# Fitting a minibinder to a helix-turn-helix protein

The target, a helix-turn-helix domain-containing protein from Alphaproteobacteria, presents a surface that mixes positively charged side chains with leucines, threonines and exposed backbone. A binder must accommodate charged, polar and oily groups lying close together.

Target sequence: MPPQKNPTKDAARLKTVKQVAFEDNVSEKTVRRAIDAGLLEVIRTGPRGRLIRIHPDAHMAYRRRRDW

Starting binder sequence: DNAVEEEVIPVKSDKDAEKKVKEVIEKYAKKGYEPKAMDVILVTKDLILIDVAVMKKGEQPKLIVIQHVNGYLFVEVYKVDKKDMEEWVKKVLQ

Computed backbone of the complex, before any changes:
């Protein structure tokens, strides 16, 4: 996908599972399955590693693999 | 895992970002939530992510999650189980 010229304050922001699910028009369960399968790279943080953060580049790589 | 509070704070520089982070922590301290630990999770040229544990006696602890990116701080606050937070704080401070 070619680069877009319309950056926003959110362009490089780390995403949550909910945000990825919304952007990809899938359930959070689908996103979590992709994470568990190693298809979507994440950062786990906070107590017990319960908070998931997804770098935009990891999301793009996941989309390319899925859509290819 | 929904945040109980969210805030977006514009910042002018790294120095201003540091000042604004301190102000966020102080806001919670004034409410009785004592800062217990800070963990710097990620530092890149484009993004800084930190987790800050704040605890108040008699209340559920909170984790303040702050991203500095694109001239903004994105602040999210989560309620965390007390036992889980105490373990996390000990790990961070070791």
């Amino acid at each position: 996908m070619p680069p877009q010229k319309n950056p926003t304050k959110d362009a490089a922001r780390l995403k949550t599972v909910k945000q990825v699910a919304f952007e990809d028009n899938v359930s959070e369960k689908t996103v979590r399955r992709a994470i568990d399968a190693g298809l979507l790279e994440v950062i786990r943080t906070g107590p017990r590693g319960r908070l998931i953060r997804i770098h935009p580049d990891a999301h793009m790589a996941y989309r390319r693999r899925r859509d290819w | 895992d929904n945040a109980v509070e969210e805030e977006v704070i514009p910042v002018k520089s790294d120095k201003d970002a540091e000042k604004k982070v301190k102000e966020v922590i102080e806001k919670y301290a004034k409410k009785g939530y004592e800062p217990k630990a800070m963990d710097v999770i990620l530092v890149t040229k484009d993004l800084i992510l930190i987790d800050v544990a704040v605890m108040k006696k008699g209340e559920q602890p909170k984790l303040i999650v702050i991203q500095h990116v694109n001239g903004y701080l994105f602040v999210e606050v989560y309620k965390v189980d007390k036992k889980d937070m105490e373990e996390w704080v000990k790990k961070v401070l070791q």

This 94-residue minibinder meets the site mainly through four strands and its second helix. All structures and binding effects described here are computed, not measured. Each round makes substitutions in the template, the best design so far, and is judged against it.

## Round 1: L42V and D84E

The binder's Leu42, in strand 2, grazes target Leu14 and Ile43, while Asp84, in helix 2, forms a salt bridge with target Arg48. The pair is favored by the calculation and enters the template.

Glu84 bridges to both target Arg48 and Arg50. Val42 makes no steady contact, but neighboring Val43 now packs against target Leu14 and Ile43. Either the acid's longer reach or the resettled strand could be responsible.

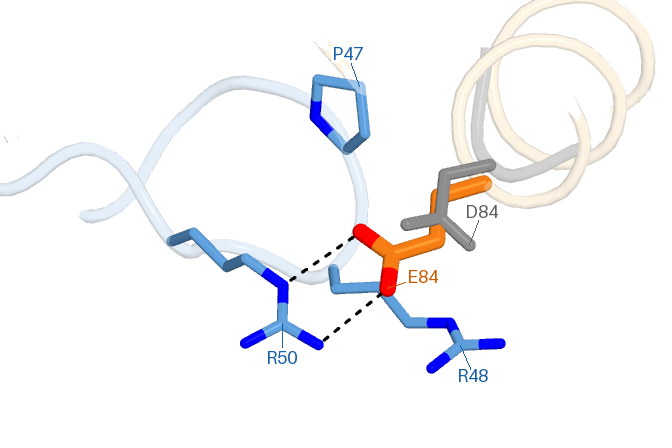
D84E near target Arg48 and Arg50, with the old side chain gray, the new one orange and target residues blue. Each close-up shows one of several predicted models, with close polar atoms joined by dashes; the text follows the consensus of the predictions, so the two can differ.

## Round 2: F74D and V80L

Phe74, in binder strand 5, lies against target Lys9 and Arg13, and the loop residue Val80 touches target Pro47. The variant underperforms in silico.

Leu80 keeps the proline contact. Asp74 gains a salt bridge to Arg13 but leaves Lys9, suggesting that one charge pair may not replace a ring spanning both side chains.

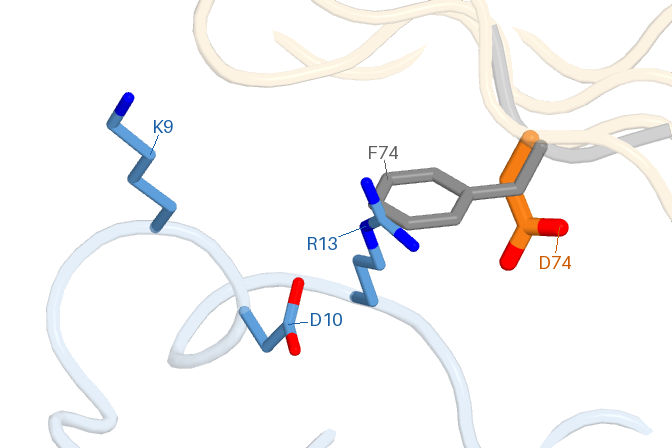
F74D with target Lys9, Asp10 and Arg13.

## Round 3: V43F and D51Y

The binder's Val43 packs against target Leu14 and Ile43; Asp51, in strand 3, hydrogen-bonds to target Thr45 and the Gly46 backbone. A far weaker binder is expected.

Phe43 loses Leu14, and Tyr51 keeps only the Thr45 interaction. Binder Leu49, Tyr72 and Trp88 also lose contacts, as though the two rings push the surfaces out of register.

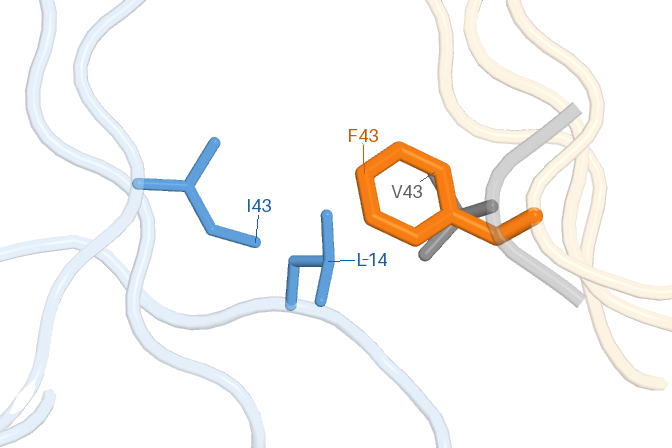
V43F with target Leu14 and Ile43, the old binder laid onto the new pose.

## Round 4: D39E and Y78F

Asp39, in binder strand 2, has no steady partner. Tyr78, in strand 5, touches target Leu51 and hydrogen-bonds to target Arg53. These substitutions are predicted to be helpful and are carried forward.

Phe78 retains the leucine contact, Glu39 just reaches target Thr45, and binder Glu76 loses its salt bridge to target Arg13. The tyrosine hydroxyl appears dispensable, but the contacts do not explain the gain.

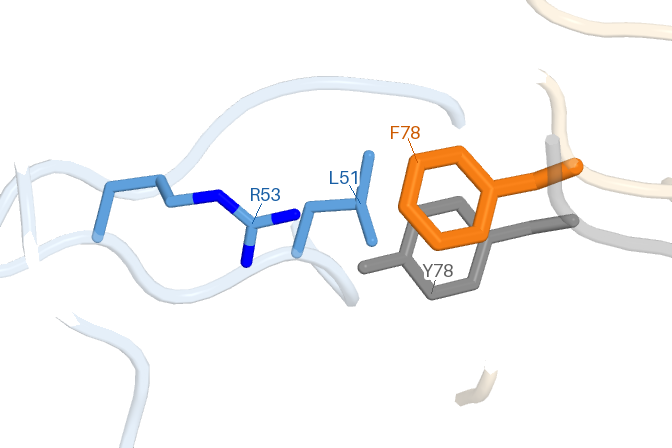
Y78F with target Leu51 and Arg53.

## Round 5: L47I and F78L

The binder's Leu47, in strand 3, rests on target Leu14, and Phe78 on target Leu51. The calculation disfavors the pair.

Ile47 still meets Leu14, but Leu78 scarcely reaches its partner. Binder Ile41 and Val65 gain contacts, while Asp51 loses its backbone hydrogen bond and Leu63 leaves target Pro47. Altered side-chain shape at either position could cause this shift.

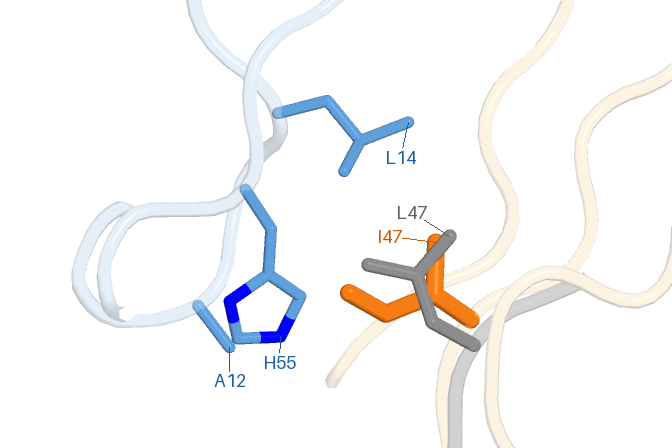
L47I with target Ala12, Leu14 and His55.

## Round 6: E18K and D51L

Glu18, in binder helix 1, has no steady target contact. Asp51 lies against target Thr45, hydrogen-bonding to it and to the Gly46 backbone. This design outperforms the template in silico and replaces it.

Lys18 also stays clear of the target. The binder's new Leu51 packs against target Thr45 and Leu51, and Glu39 now hydrogen-bonds to that threonine. Binder Ile41 and Val65 join the cluster as Phe78 leaves it. Replacing a partly buried charge with hydrocarbon plausibly helps, although its effect is not isolated.

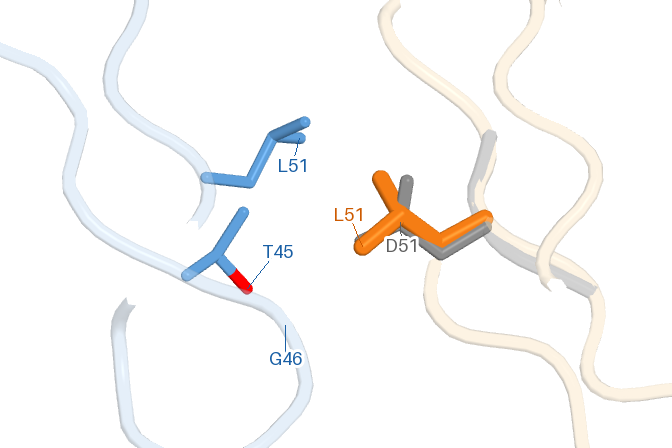
D51L with target Thr45, Gly46 and Leu51.

## Round 7: N70G and E84D

The binder's loop residue Asn70 brushes target Thr8, Lys9 and Ala12, while Glu84 pairs with target Arg48 and Arg50. The change is predicted to be harmless but no improvement, so the template stands.

Gly70 has no steady contact, and Asp84 keeps both salt bridges. Charge therefore seems to matter more than length at position 84, which cautions against crediting D84E for round 1.

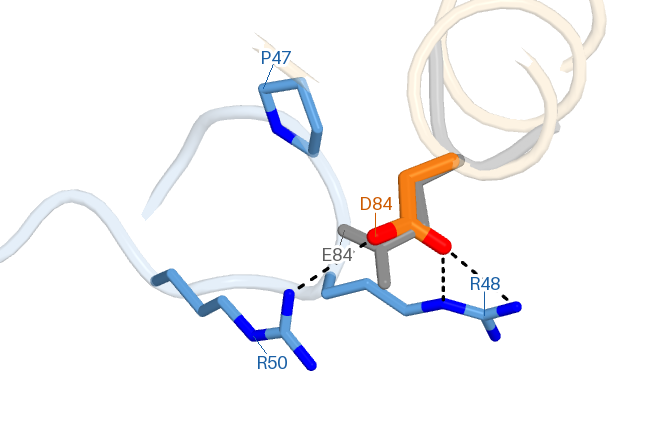
E84D with target Pro47, Arg48 and Arg50.

## Round 8: L51I and Q67D

Binder Leu51 spans target Thr45 and Leu51. Gln67, in strand 4, packs against target Leu14 and hydrogen-bonds to its backbone. The result is expected to be a weaker binder.

Ile51 touches only the threonine, and Asp67 barely reaches Leu14. Aspartate is shorter than glutamine and, when ionized, cannot donate a hydrogen bond, so both substitutions may sacrifice useful contacts.

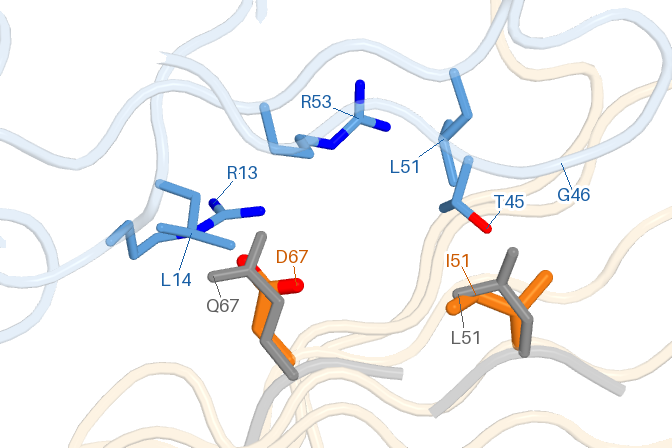
L51I and Q67D with target Arg13, Leu14, Thr45 and Leu51.

## Round 9: L47F and F74Y

The binder's Leu47 contacts target Leu14, and Phe74 covers target Lys9 and Arg13. This combination is strongly disfavored by the calculation.

Phe47 spreads across target Ala12, Arg13 and Leu14, and Tyr74 hydrogen-bonds to target Asp10. However, both Tyr74 and binder Tyr72 lose Lys9, and binder Thr44 leaves target His55. The added contacts may come at the expense of the surrounding fit.

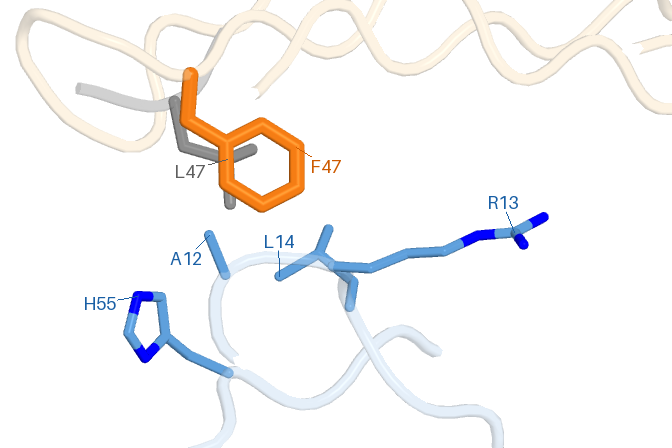
L47F with target Ala12, Arg13, Leu14 and His55.

## Round 10: F74W and E84K

Binder Phe74 sits on target Lys9 and Arg13, while Glu84 bridges target Arg48 and Arg50. The substitutions are predicted to be very harmful.

Trp74 keeps both partners and adds target Asp10. Lys84 loses both salt bridges and places a positive charge beside Arg48. Repulsion is the likelier cause, though the larger ring may contribute.

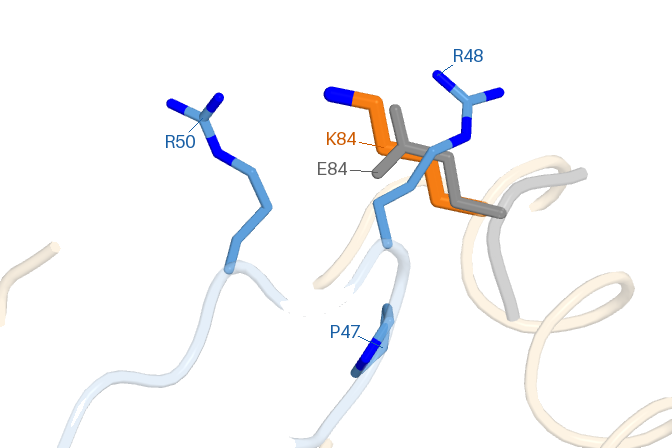
E84K with target Pro47, Arg48 and Arg50.

## Round 11: E76R and E87K

Glu76, in binder strand 5, forms a salt bridge with target Arg53, and Glu87, in helix 2, forms one with target Arg48. The variant underperforms badly in silico.

No reliable pose emerges, so new contacts cannot be assigned. Reversing two charges that face arginines probably turns attraction into repulsion.

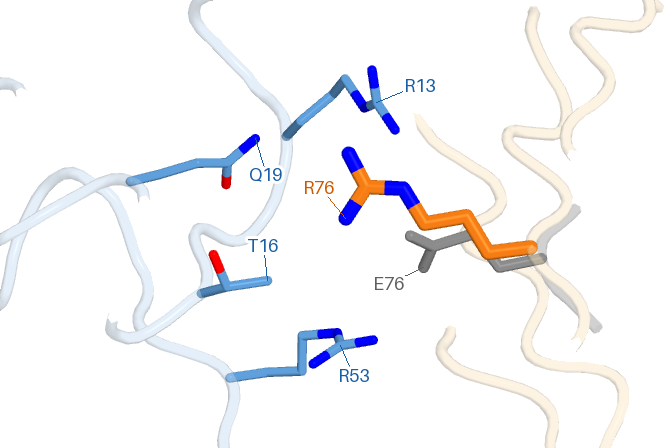
E76R with target Arg13, Thr16, Gln19 and Arg53.

## Round 12: V43A and L51A

The binder's Val43 touches target Leu14 and Ile43, and its Leu51 touches target Thr45 and Leu51. Weaker binding is predicted.

Ala43 has no steady contact, and Ala51 only grazes Thr45. Binder Val42 and Phe78 take up some of the packing, but apparently too little to replace the missing hydrocarbon.

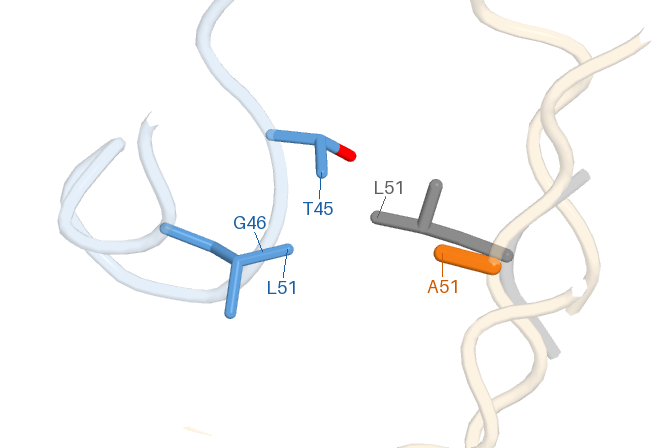
L51A with target Thr45, Gly46 and Leu51.

## Round 13: F74K and W88F

Binder Phe74 packs against target Lys9 and Arg13; Trp88, in helix 2, covers target Gly46 and Pro47. The calculation disfavors this pair by a wide margin.

Phe88 keeps both contacts, with a smaller ring. Lys74 leaves Lys9 and brings its charge close to Arg13, a likely penalty on top of losing the phenyl group.

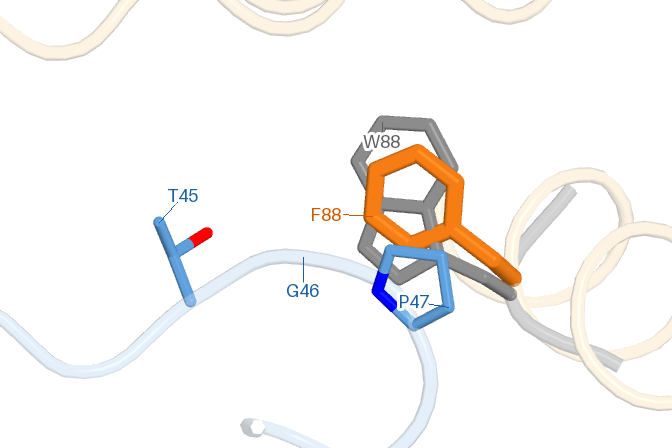
W88F with target Thr45, Gly46 and Pro47.

## Round 14: L47I and E76D

The binder's Leu47 meets target Leu14, and Glu76 pairs with target Arg53. Together these substitutions are predicted to be harmful.

Ile47 holds its contact, but binder Leu49 loses Leu14 and Thr44 loses target His55. Asp76 barely reaches target Arg13 or Arg53, suggesting that an acid here needs glutamate's length.

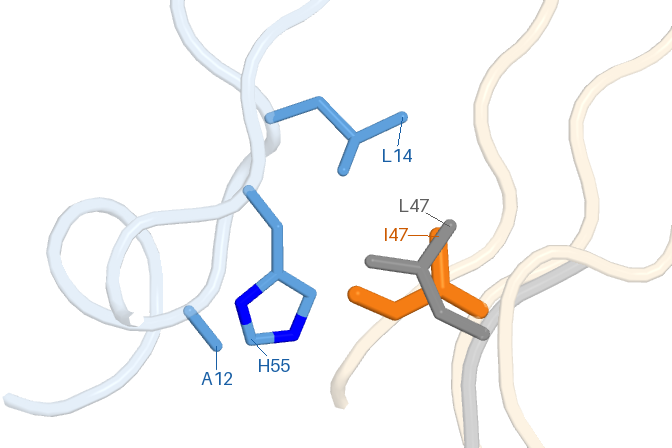
L47I with target Ala12, Leu14 and His55.

## Round 15: V43I and E76Y

Binder Val43 lies against target Leu14 and Ile43, and Glu76 supplies the salt bridge to target Arg53. This design is expected to be a much weaker binder.

The new isoleucine preserves both of valine's contacts, though binder Thr44 leaves target His55. Tyr76 hydrogen-bonds to target Arg13 and abandons Arg53. As in round 14, the lost salt bridge is a plausible cause.

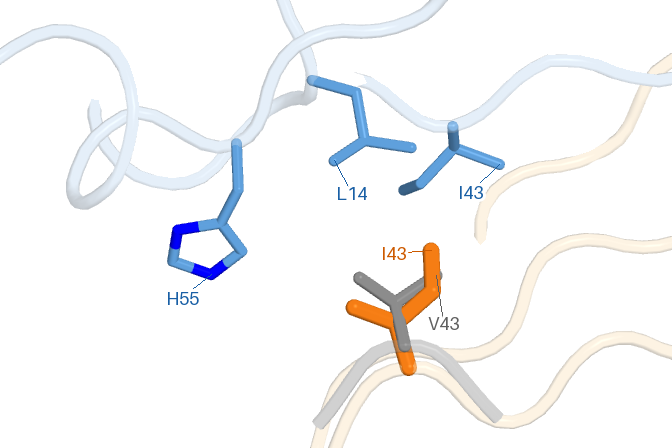
V43I with target Leu14, Ile43 and His55.

## Round 16: L49I and Q67R

Leu49, in binder strand 3, and Gln67 both pack against target Leu14, with the glutamine also hydrogen-bonding to its backbone. In silico, the variant underperforms severely.

Its pose is too uncertain to read contacts from. Arginine brings bulk and positive charge toward a basic surface, and isoleucine's branching may disturb the packing, but both explanations are tentative.

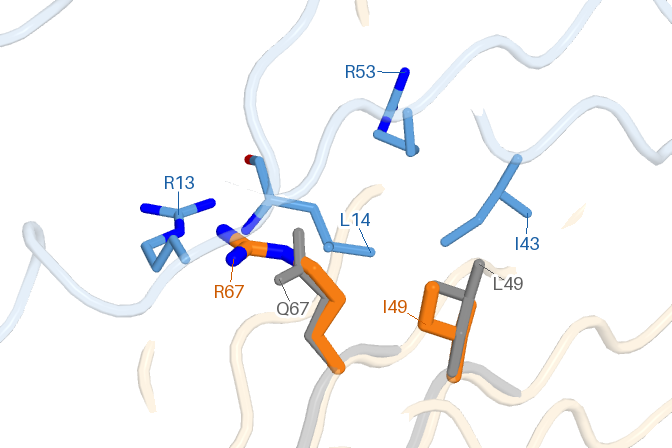
Q67R and L49I with target Arg13, Leu14, Ile43 and Arg53, the variant laid onto the earlier design's pose.

## The resulting design

The best design is the template from round 6, carrying E18K, D39E, L42V, D51L, Y78F and D84E. It is predicted to bind far better than the start, with a confidently modelled interface.

Final binder sequence: DNAVEEEVIPVKSDKDAKKKVKEVIEKYAKKGYEPKAMEVIVVTKDLILILVAVMKKGEQPKLIVIQHVNGYLFVEVFKVDKKEMEEWVKKVLQ

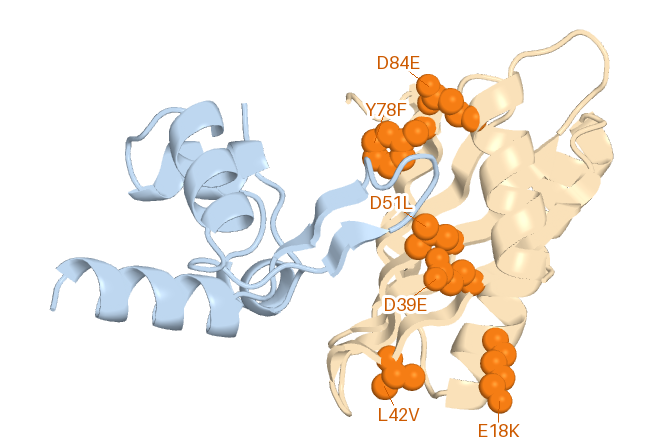
The final complex, with the target pale blue, the binder pale orange and side chains that differ from the start as orange spheres.

## What this target wants

Because substitutions came in pairs, preferences at single positions remain inferences. The predictions favor medium-sized aliphatic side chains over the target's nonpolar patches: binder Val43, Leu47 and Leu49 around target Leu14, and binder Ile41, Leu51 and Val65 around target Thr45 and Leu51. Binder Gln67 adds a hydrogen bond to the Leu14 backbone and Glu39 one to Thr45. Binder Phe74 covers target Lys9 and Arg13, and Trp88 covers target Gly46 and Pro47.

The predictions also favor acids opposite target Arg48, Arg50 and Arg53: glutamate at binder positions 76 and 87, and either acid at 84. They argue against positive charges facing the target's arginines, large rings at binder positions 43, 47 and 51, trimming 43 and 51 to alanine, and replacing Phe74 or Gln67. Even swapping leucine for isoleucine is disfavored in every pairing tried, suggesting that shape matters here as well as hydrophobicity.